The target is the archaeal ParE toxin of the parDE type II toxin-antitoxin system.

Target sequence: MYGLERYPACDRSIKRKCRKNREMQDALEAKITEILQNPHAFKPLRAPLEGLRRVHVLKSFVLVYKINEARNVVELVNFLHHDEAY

Starting nanobody, numbered sequentially along the chain: EVQLAESGGGLVEPGGSLRLSCAASGRGFSKMVMGWGRQAPGKQRELVATISRYGNRIYVDSVKGRFTISRDNAKNTVYLQMNSLKPEDTAVYYCNAFRTILNGEIYQSWGQGTQVTVSS

The two are predicted to dock like this:
Amino acid sequence: MYGLERYPACDRSIKRKCRKNREMQDALEAKITEILQNPHAFKPLRAPLEGLRRVHVLKSFVLVYKINEARNVVELVNFLHHDEAY
Amino acid sequence: EVQLAESGGGLVEPGGSLRLSCAASGRGFSKMVMGWGRQAPGKQRELVATISRYGNRIYVDSVKGRFTISRDNAKNTVYLQMNSLKPEDTAVYYCNAFRTILNGEIYQSWGQGTQVTVSS
Repeated sequence: MYGLERYPACDRSIKRKCRKNREMQDALEAKITEILQNPHAFKPLRAPLEGLRRVHVLKSFVLVYKINEARNVVELVNFLHHDEAY
Repeated sequence: EVQLAESGGGLVEPGGSLRLSCAASGRGFSKMVMGWGRQAPGKQRELVATISRYGNRIYVDSVKGRFTISRDNAKNTVYLQMNSLKPEDTAVYYCNAFRTILNGEIYQSWGQGTQVTVSS
């Protein structure tokens, strides 16, 4: 089973976007749960962003993560509104 | 937290079928990723099938096309339909419930297991 780590920027964004927002909290928790159980289920991004994967949360948000195989850890890199995503 | 109870294991000939059931009690079933793991003698337990709260199913290659996981959220029950059983499917089968929350805590439960034996 993979561990979970969050980059500081991702942690701050999650806290900000989930504040007083139960729908966002539930949706994000569900997506992180899916990722941890099956980290390779979602396709990686194209170069030069290789190694990163992204998934949608609700209609307008994107969670970006990567898999550190050497440490057996899923790293949550950022959580962005669709318009903020690269 | 959920408590899990498996049933439906048994002795079956190669090529046969079994249907495992997992009754969940306690809170939070609808938020869990549910699954089935198995442990053969002398081996580590492995997840073989999972189903998300929205019904997305994932299988390991060795069981794809033969095993089907399903869930009934109204009954708090998960099933594993096992077809075309092979001797290498012999194991104790465990129901699994898995969830994380935003603070990073992980909630995981395993049942007590049900024996499946595939033998001539």

All structures and binding outcomes here come from computation rather than measurement.

## Variant 1

The binder's S52 in CDR2 rests against target E34. In CDR3, T100 contacts target I32, T33 and L36, I106 contacts M1, and Q108 grazes M1. True or false: with S52A, T100N, I106V and Q108E, the nanobody binds less well than the starting design?

Prediction: False; it binds far better. The pose shifts, putting A52 against target D26, V106 against L4 and E108 against M1, while N100 has no steady partner. The binder's R53 gains a backbone hydrogen bond to target D26, so the new seating may matter more than any one side chain. This becomes the working design, the base for each variant until it is replaced.

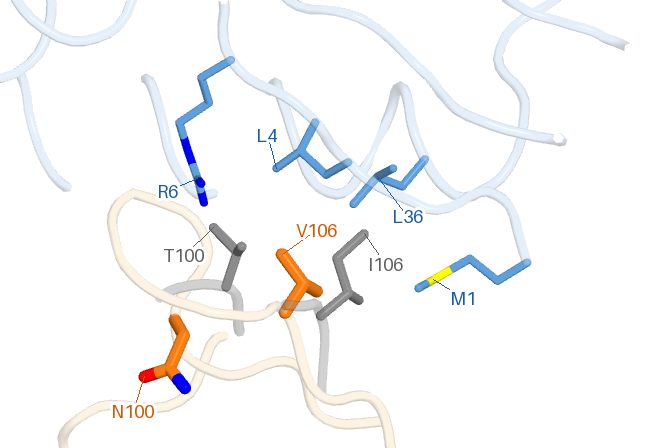
T100N and I106V near target M1, L4, R6 and L36, with the old binder laid onto the new pose (old side chains gray, new ones orange, target residues blue). Only one of the repeated predictions is pictured each time, with dashes for its possible hydrogen bonds; the text counts only contacts that most of the models share.

## Variant 2

In CDR3, L102 lies against target Q25 and E29, and N103 brushes R6. Would you estimate that L102T with N103Q improves, impairs or maintains binding?

Prediction: Likely impairs. T102 reaches target I14 and hydrogen-bonds to Q25, and Q103 still brushes R6. Losses elsewhere, including the bond from binder N96 to target Q37, may outweigh those gains.

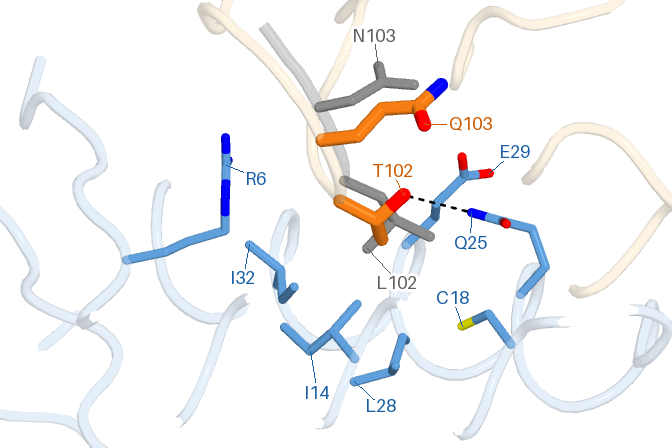
L102T and N103Q near target R6, I14, Q25 and E29.

## Variant 3

Y54 in CDR2 leans on target R22 and D26, with a backbone hydrogen bond to D26. V106 contacts target L4. Do Y54F and V106L improve binding, or are they a liability?

Prediction: They are a major liability. F54 keeps the tyrosine's contacts, but L106 only skims target M1, L4 and L36, and binder N96 loses its bond to Q37. Either the missing hydroxyl or the longer leucine could be responsible.

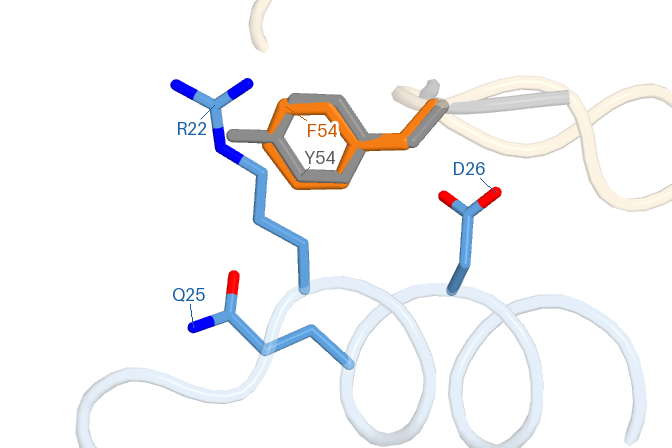
Y54F beside target R22, Q25 and D26.

## Variant 4

A52 and the backbone of G55 meet target D26, L102 contacts Q25 and E29, and G104 grazes R6. True or false: A52Y, G55R, L102Q and G104Q weaken binding?

Prediction: True, and severely. No reliable pose emerges. Replacing an alanine and both glycines with large residues may crowd the interface and restrict the loops' turns.

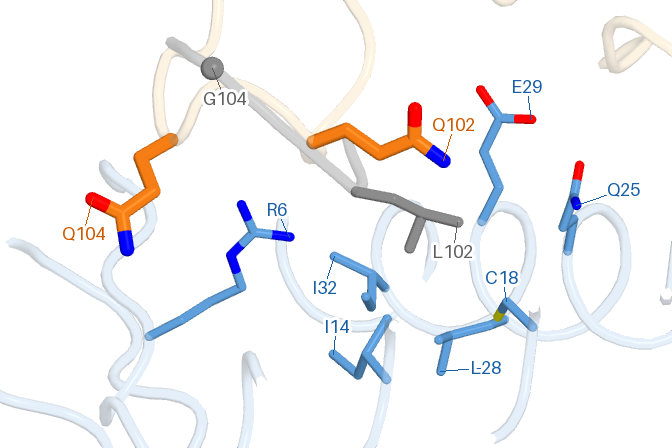
L102Q and G104Q near target R6, Q25 and E29.

## Variant 5

Y54 contacts target R22 and D26, I101 contacts E29 and I32, L102 contacts Q25 and E29, and V106 contacts L4. What is your estimate for Y54G, I101M, L102I and V106H: better, worse or unchanged binding?

Prediction: Likely much worse. The model cannot place the binder with confidence. Removing the CDR2 ring while reshaping the nonpolar side chains of CDR3 plausibly loosens both loops' hold.

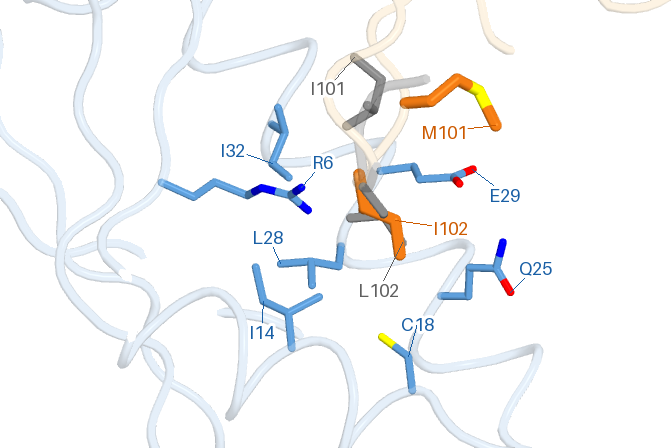
L102I and I101M near target Q25, E29 and I32.

## Variant 6

N96 at the base of CDR3 hydrogen-bonds to target Q37, and L102 sits against Q25 and E29. Are N96V and L102N an improvement or a liability?

Prediction: A serious liability. V96 has no stable target contact, and N102 lies against target L28 and E29. Valine cannot replace the side-chain hydrogen bond, and a polar amide may be a poor neighbor for L28.

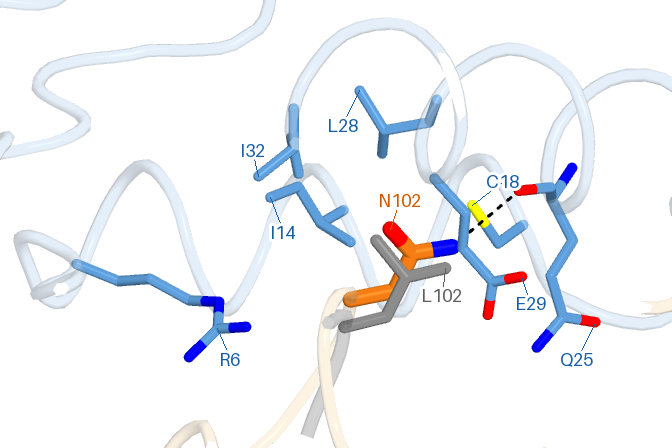
L102N near target Q25, L28 and E29.

## Variant 7

Y54 and G55 both make backbone hydrogen bonds to target D26, I101 contacts E29 and I32, and G104 lies at the edge of R6. True or false: Y54R, G55N, I101L and G104D leave binding weaker than in the working design?

Prediction: True; it is far weaker. No dependable pose is found. An arginine at 54 could be repelled by target R22, and the glycines may allow backbone shapes that other residues resist.

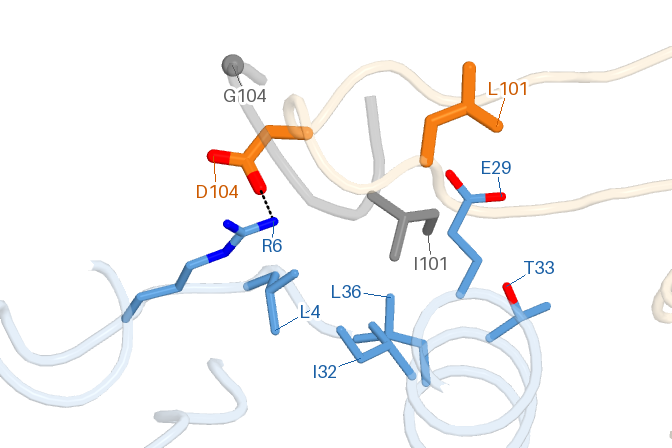
I101L and G104D near target R6, E29 and I32.

## Variant 8

I58 in CDR2 covers target A30, K31 and E34. I101 and L102 both contact target E29, and E108 contacts M1. Would you expect I58M, I101R, L102F and E108D to improve, impair or maintain binding?

Prediction: Likely impairs, by a wide margin. The pose is uncertain, leaving any cause speculative. A charged arginine beside nonpolar target I32 and a bulky ring at 102 are both candidates.

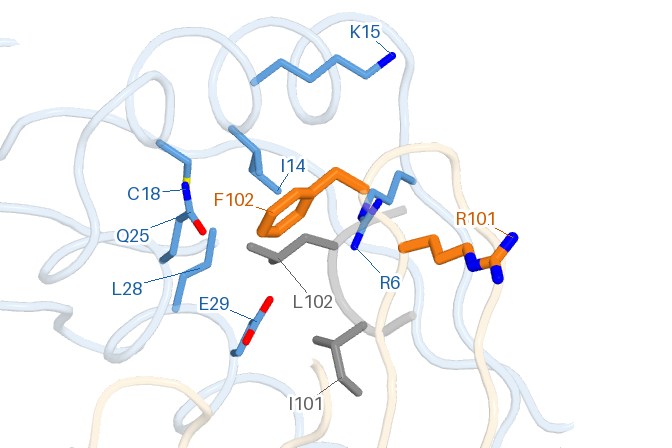
L102F and I101R near target I14, Q25, L28 and E29.

## Variant 9

A52 contacts target D26, N56 contacts D26 and A27, and I58 contacts A30, K31 and E34. N100 has no steady partner. Do A52N, N56G, I58V and N100S help binding or hurt it?

Prediction: Neither; they are about neutral. The binder shifts so that N52 and the G56 backbone hydrogen-bond to target Q37, V58 meets Q37 and N38, and S100 meets I32 and T33. These contacts seem to offset what is lost around target D26 and E29. The working design stays as it is.

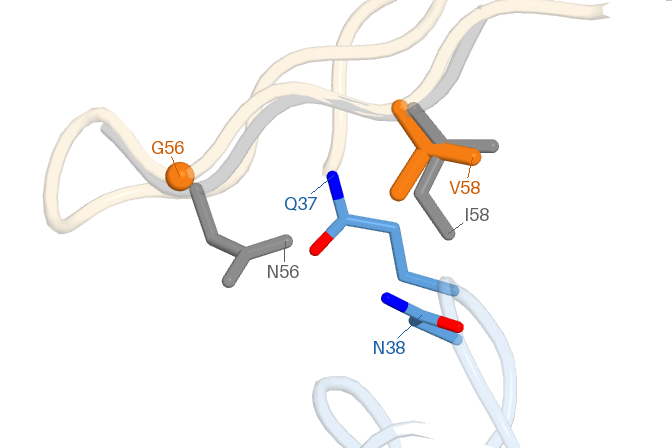
I58V and N56G beside target Q37 and N38, with the old binder laid onto the new pose.

## Variant 10

Y54 rests on target R22 and D26, I58 spans A30, K31 and E34, N96 bonds to Q37, and N100 has no lasting contact. True or false: with Y54K, I58V, N96I and N100H, the nanobody no longer binds as well?

Prediction: True; it binds much less well. In a shifted pose, H100 nestles against target L4, I32, T33 and L36, and V58 meets Q37 and N38. However, I96 finds no steady partner and K54 lands near target K31, where like charges probably repel.

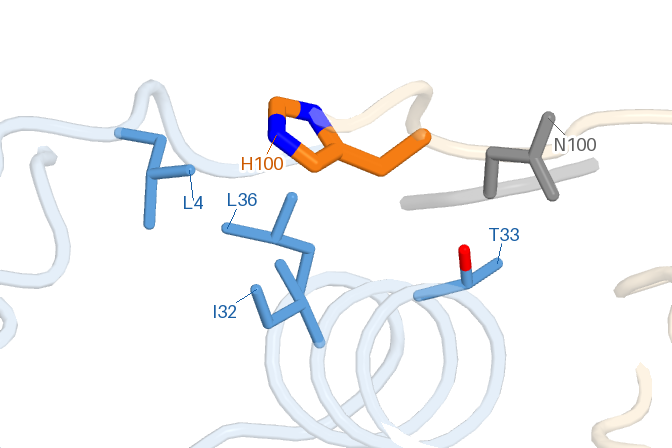
N100H near target L4, I32, T33 and L36, with the old binder laid onto the new pose.

## Variant 11

I101 lies against target E29 and I32, while G104 only brushes R6. In your estimate, do I101T and G104W improve, impair or maintain binding?

Prediction: Likely impairs, heavily. W104 now rests on target R6, but T101 keeps only E29. Losing the nonpolar contact with I32, or the glycine's flexibility, may cost more than the new ring supplies.

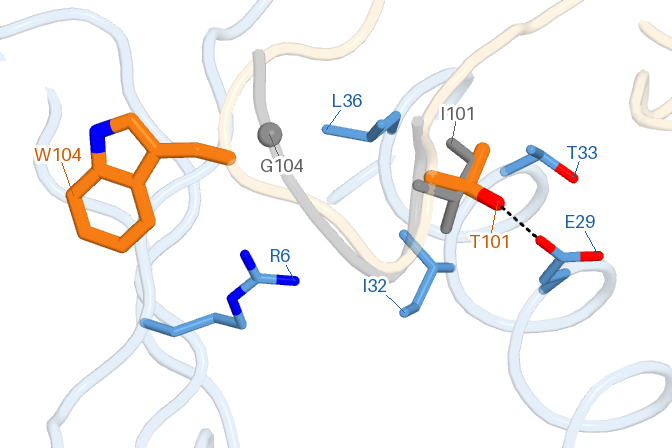
I101T and G104W near target R6, E29 and I32.

## Variant 12

N56 contacts target D26 and A27. In CDR3, F98 contacts target M1, T33 and Q37, L102 contacts Q25 and E29, and Y107 has no steady partner. Do N56T, F98I, L102T and Y107K improve binding, or are they a liability?

Prediction: They improve binding. T56 keeps its backbone bond to target D26 and adds a side-chain one, while T102 contacts I14 and bonds to Q25. I98 only skims target M1 and T33, and K107 has no stable contact.

Binder R53 also gains contacts with target Q25 and E29, so a tighter polar network may explain the result. L102T made the same contacts in variant 2, which fared worse, so it cannot take the credit alone. All four mutations enter the working design.

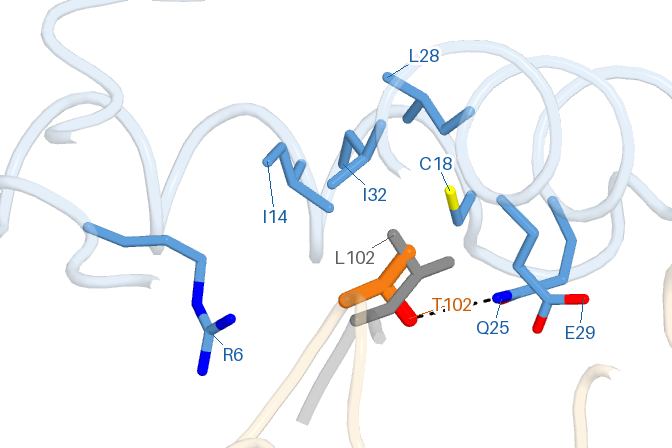
L102T near target I14, Q25 and E29.

## Variant 13

R53 forms a salt bridge with target E29, contacts Q25, and makes backbone bonds to D26 and E29. Y54 covers target R22, Q25 and D26. True or false: R53T and Y54L weaken binding?

Prediction: True, and greatly. The backbone bonds survive and T53 hydrogen-bonds to target E29, but the salt bridge is gone and neither new residue reaches Q25. The backbone bonds alone appear insufficient without the charge and reach of the original pair.

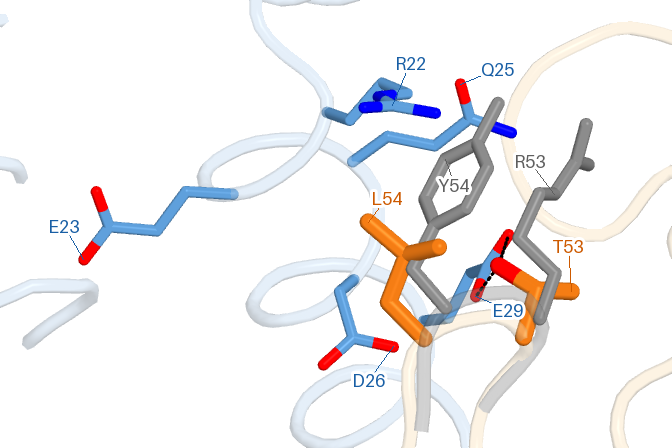
R53T and Y54L near target R22, Q25, D26 and E29.

## Variant 14

A52 contacts target D26, Y54 covers R22, Q25 and D26, and I58 contacts A30 and E34. I101 lies against target E29, I32, T33 and L36, with a backbone bond to R6. Would A52N, Y54V, I58F and I101L improve, impair or maintain binding?

Prediction: Likely impairs, sharply. No trustworthy pose results. Valine lacks the tyrosine's broad surface, and leucine branches differently from isoleucine, so either could spoil the fit.

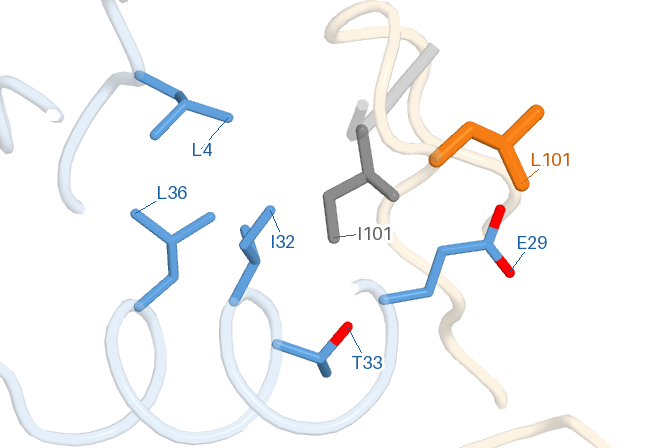
I101L near target E29, I32, T33 and L36.

## Variant 15

I58 rests on target A30 and E34, and N103 grazes R6. Are I58T and N103E an improvement or a liability?

Prediction: An improvement. T58 only skims target A30, and E103 still just grazes R6, so the contacts do not explain the gain. A more polar surface at 58 or long-range attraction between E103 and target R6 might contribute. Both mutations join the working design.

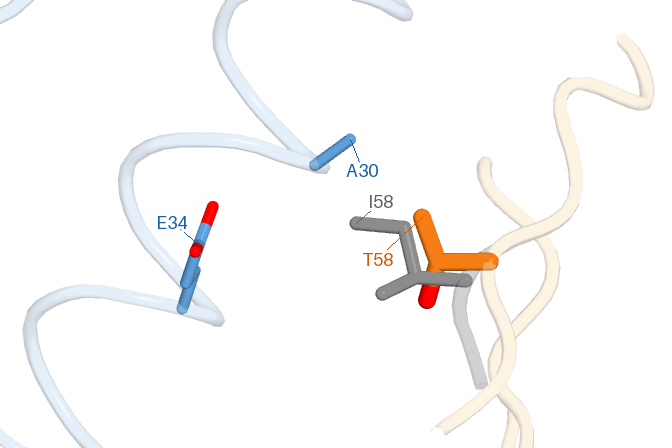
I58T beside target A30 and E34.

## Variant 16

Y54 covers target R22, Q25 and D26. The backbones of G55 and G104 bond to target D26 and R6 respectively, and E105 brushes R6. True or false: with Y54R, G55I, G104A and E105L, binding falls below that of the working design?

Prediction: True; it falls far below. The binder cannot be placed reliably. As in variant 7, arginine near target R22 and the loss of both glycines are plausible causes.

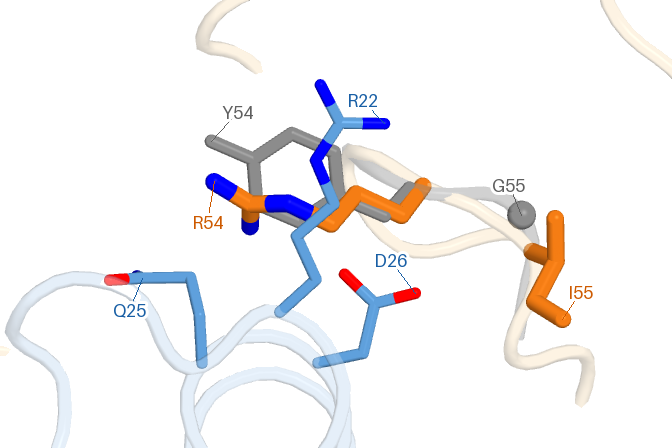
Y54R and G55I near target R22, Q25 and D26, with the variant laid onto the earlier design's pose.

## Variant 17

V33 in CDR1 contacts target E29, with which R53 forms its salt bridge. Y54 covers target R22, Q25 and D26, and E103 grazes R6. What do you estimate for V33I, R53D, Y54W and E103D: stronger, weaker or similar binding?

Prediction: Likely far weaker. No convincing pose appears. Aspartate at 53 would face acidic target D26 and E29, probably turning attraction into repulsion.

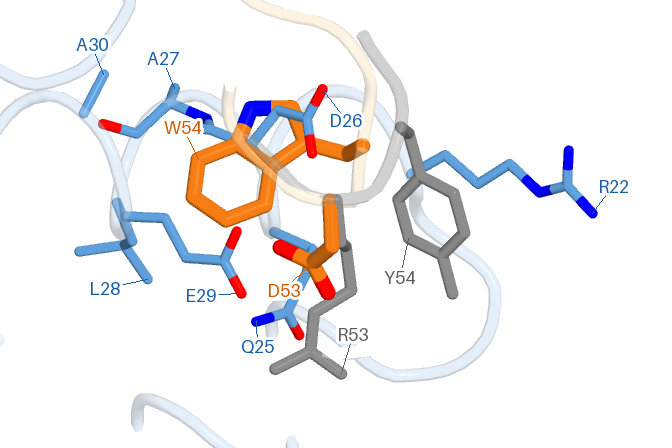
Y54W and R53D near target R22, D26 and E29, with the variant laid onto the earlier design's pose.

## Variant 18

V33 touches target E29, Y54 and G55 make backbone bonds to D26, and E108 contacts M1. Do V33R, Y54N, G55H and E108W improve binding, or are they a liability?

Prediction: They are a large liability. R33 gains a salt bridge to target E29 and a bond to T33, N54 bonds to D26, and W108 covers M1 and L36. But the pose shifts, H55 has no steady partner, and binder R53 loses its backbone bond to D26 and approaches the like-charged R22. The new contacts apparently cannot make up for a displaced CDR2.

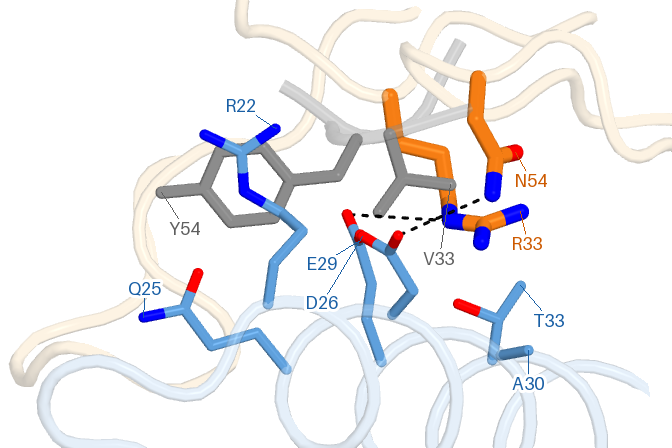
V33R and Y54N near target R22, D26, E29 and T33.

## What the predictions favor

The best design overall is variant 15, predicted to bind far better than the start and with a confidently modelled interface. It carries S52A, N56T, I58T, F98I, T100N, L102T, N103E, I106V, Y107K and Q108E.

Its sequence: EVQLAESGGGLVEPGGSLRLSCAASGRGFSKMVMGWGRQAPGKQRELVATIARYGTRTYVDSVKGRFTISRDNAKNTVYLQMNSLKPEDTAVYYCNAIRNITEGEVKESWGQGTQVTVSS

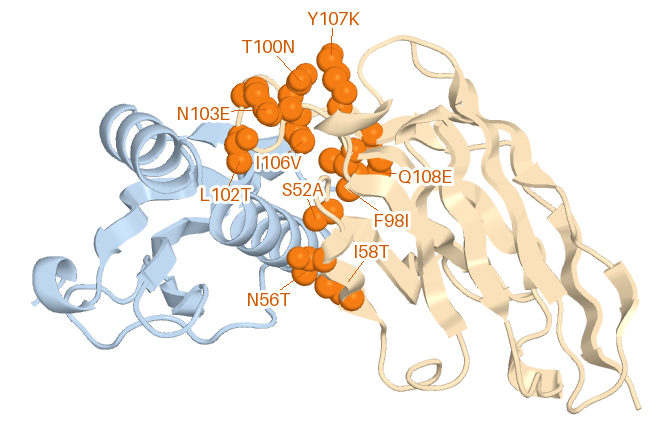
The whole final complex, with the target pale blue, the binder pale orange and side chains that differ from the start as orange spheres.

The predictions favor a CDR2 seated on the target helix bearing R22, Q25, D26 and E29. The binder's backbone from 53 to 56 hydrogen-bonds to target D26. Around it, the preferred side chains are a small alanine at 52, arginine at 53 to pair with target E29, tyrosine at 54 to cover R22 and Q25, glycine at 55, and threonine at 56 to bond to D26.

In CDR3, they favor isoleucine at 101 against target I32 and glycine at 104, both with backbone bonds to target R6, and a compact valine at 106 against L4. Threonine at 102, reaching target I14 and Q25, suits the final combination but is no independent gain.

The changes to avoid are those that remove or reverse the charge at 53 or replace Y54, G55, I101 or G104. Every variant doing so is predicted to bind far worse, though each carries other mutations too, so individual blame remains an inference.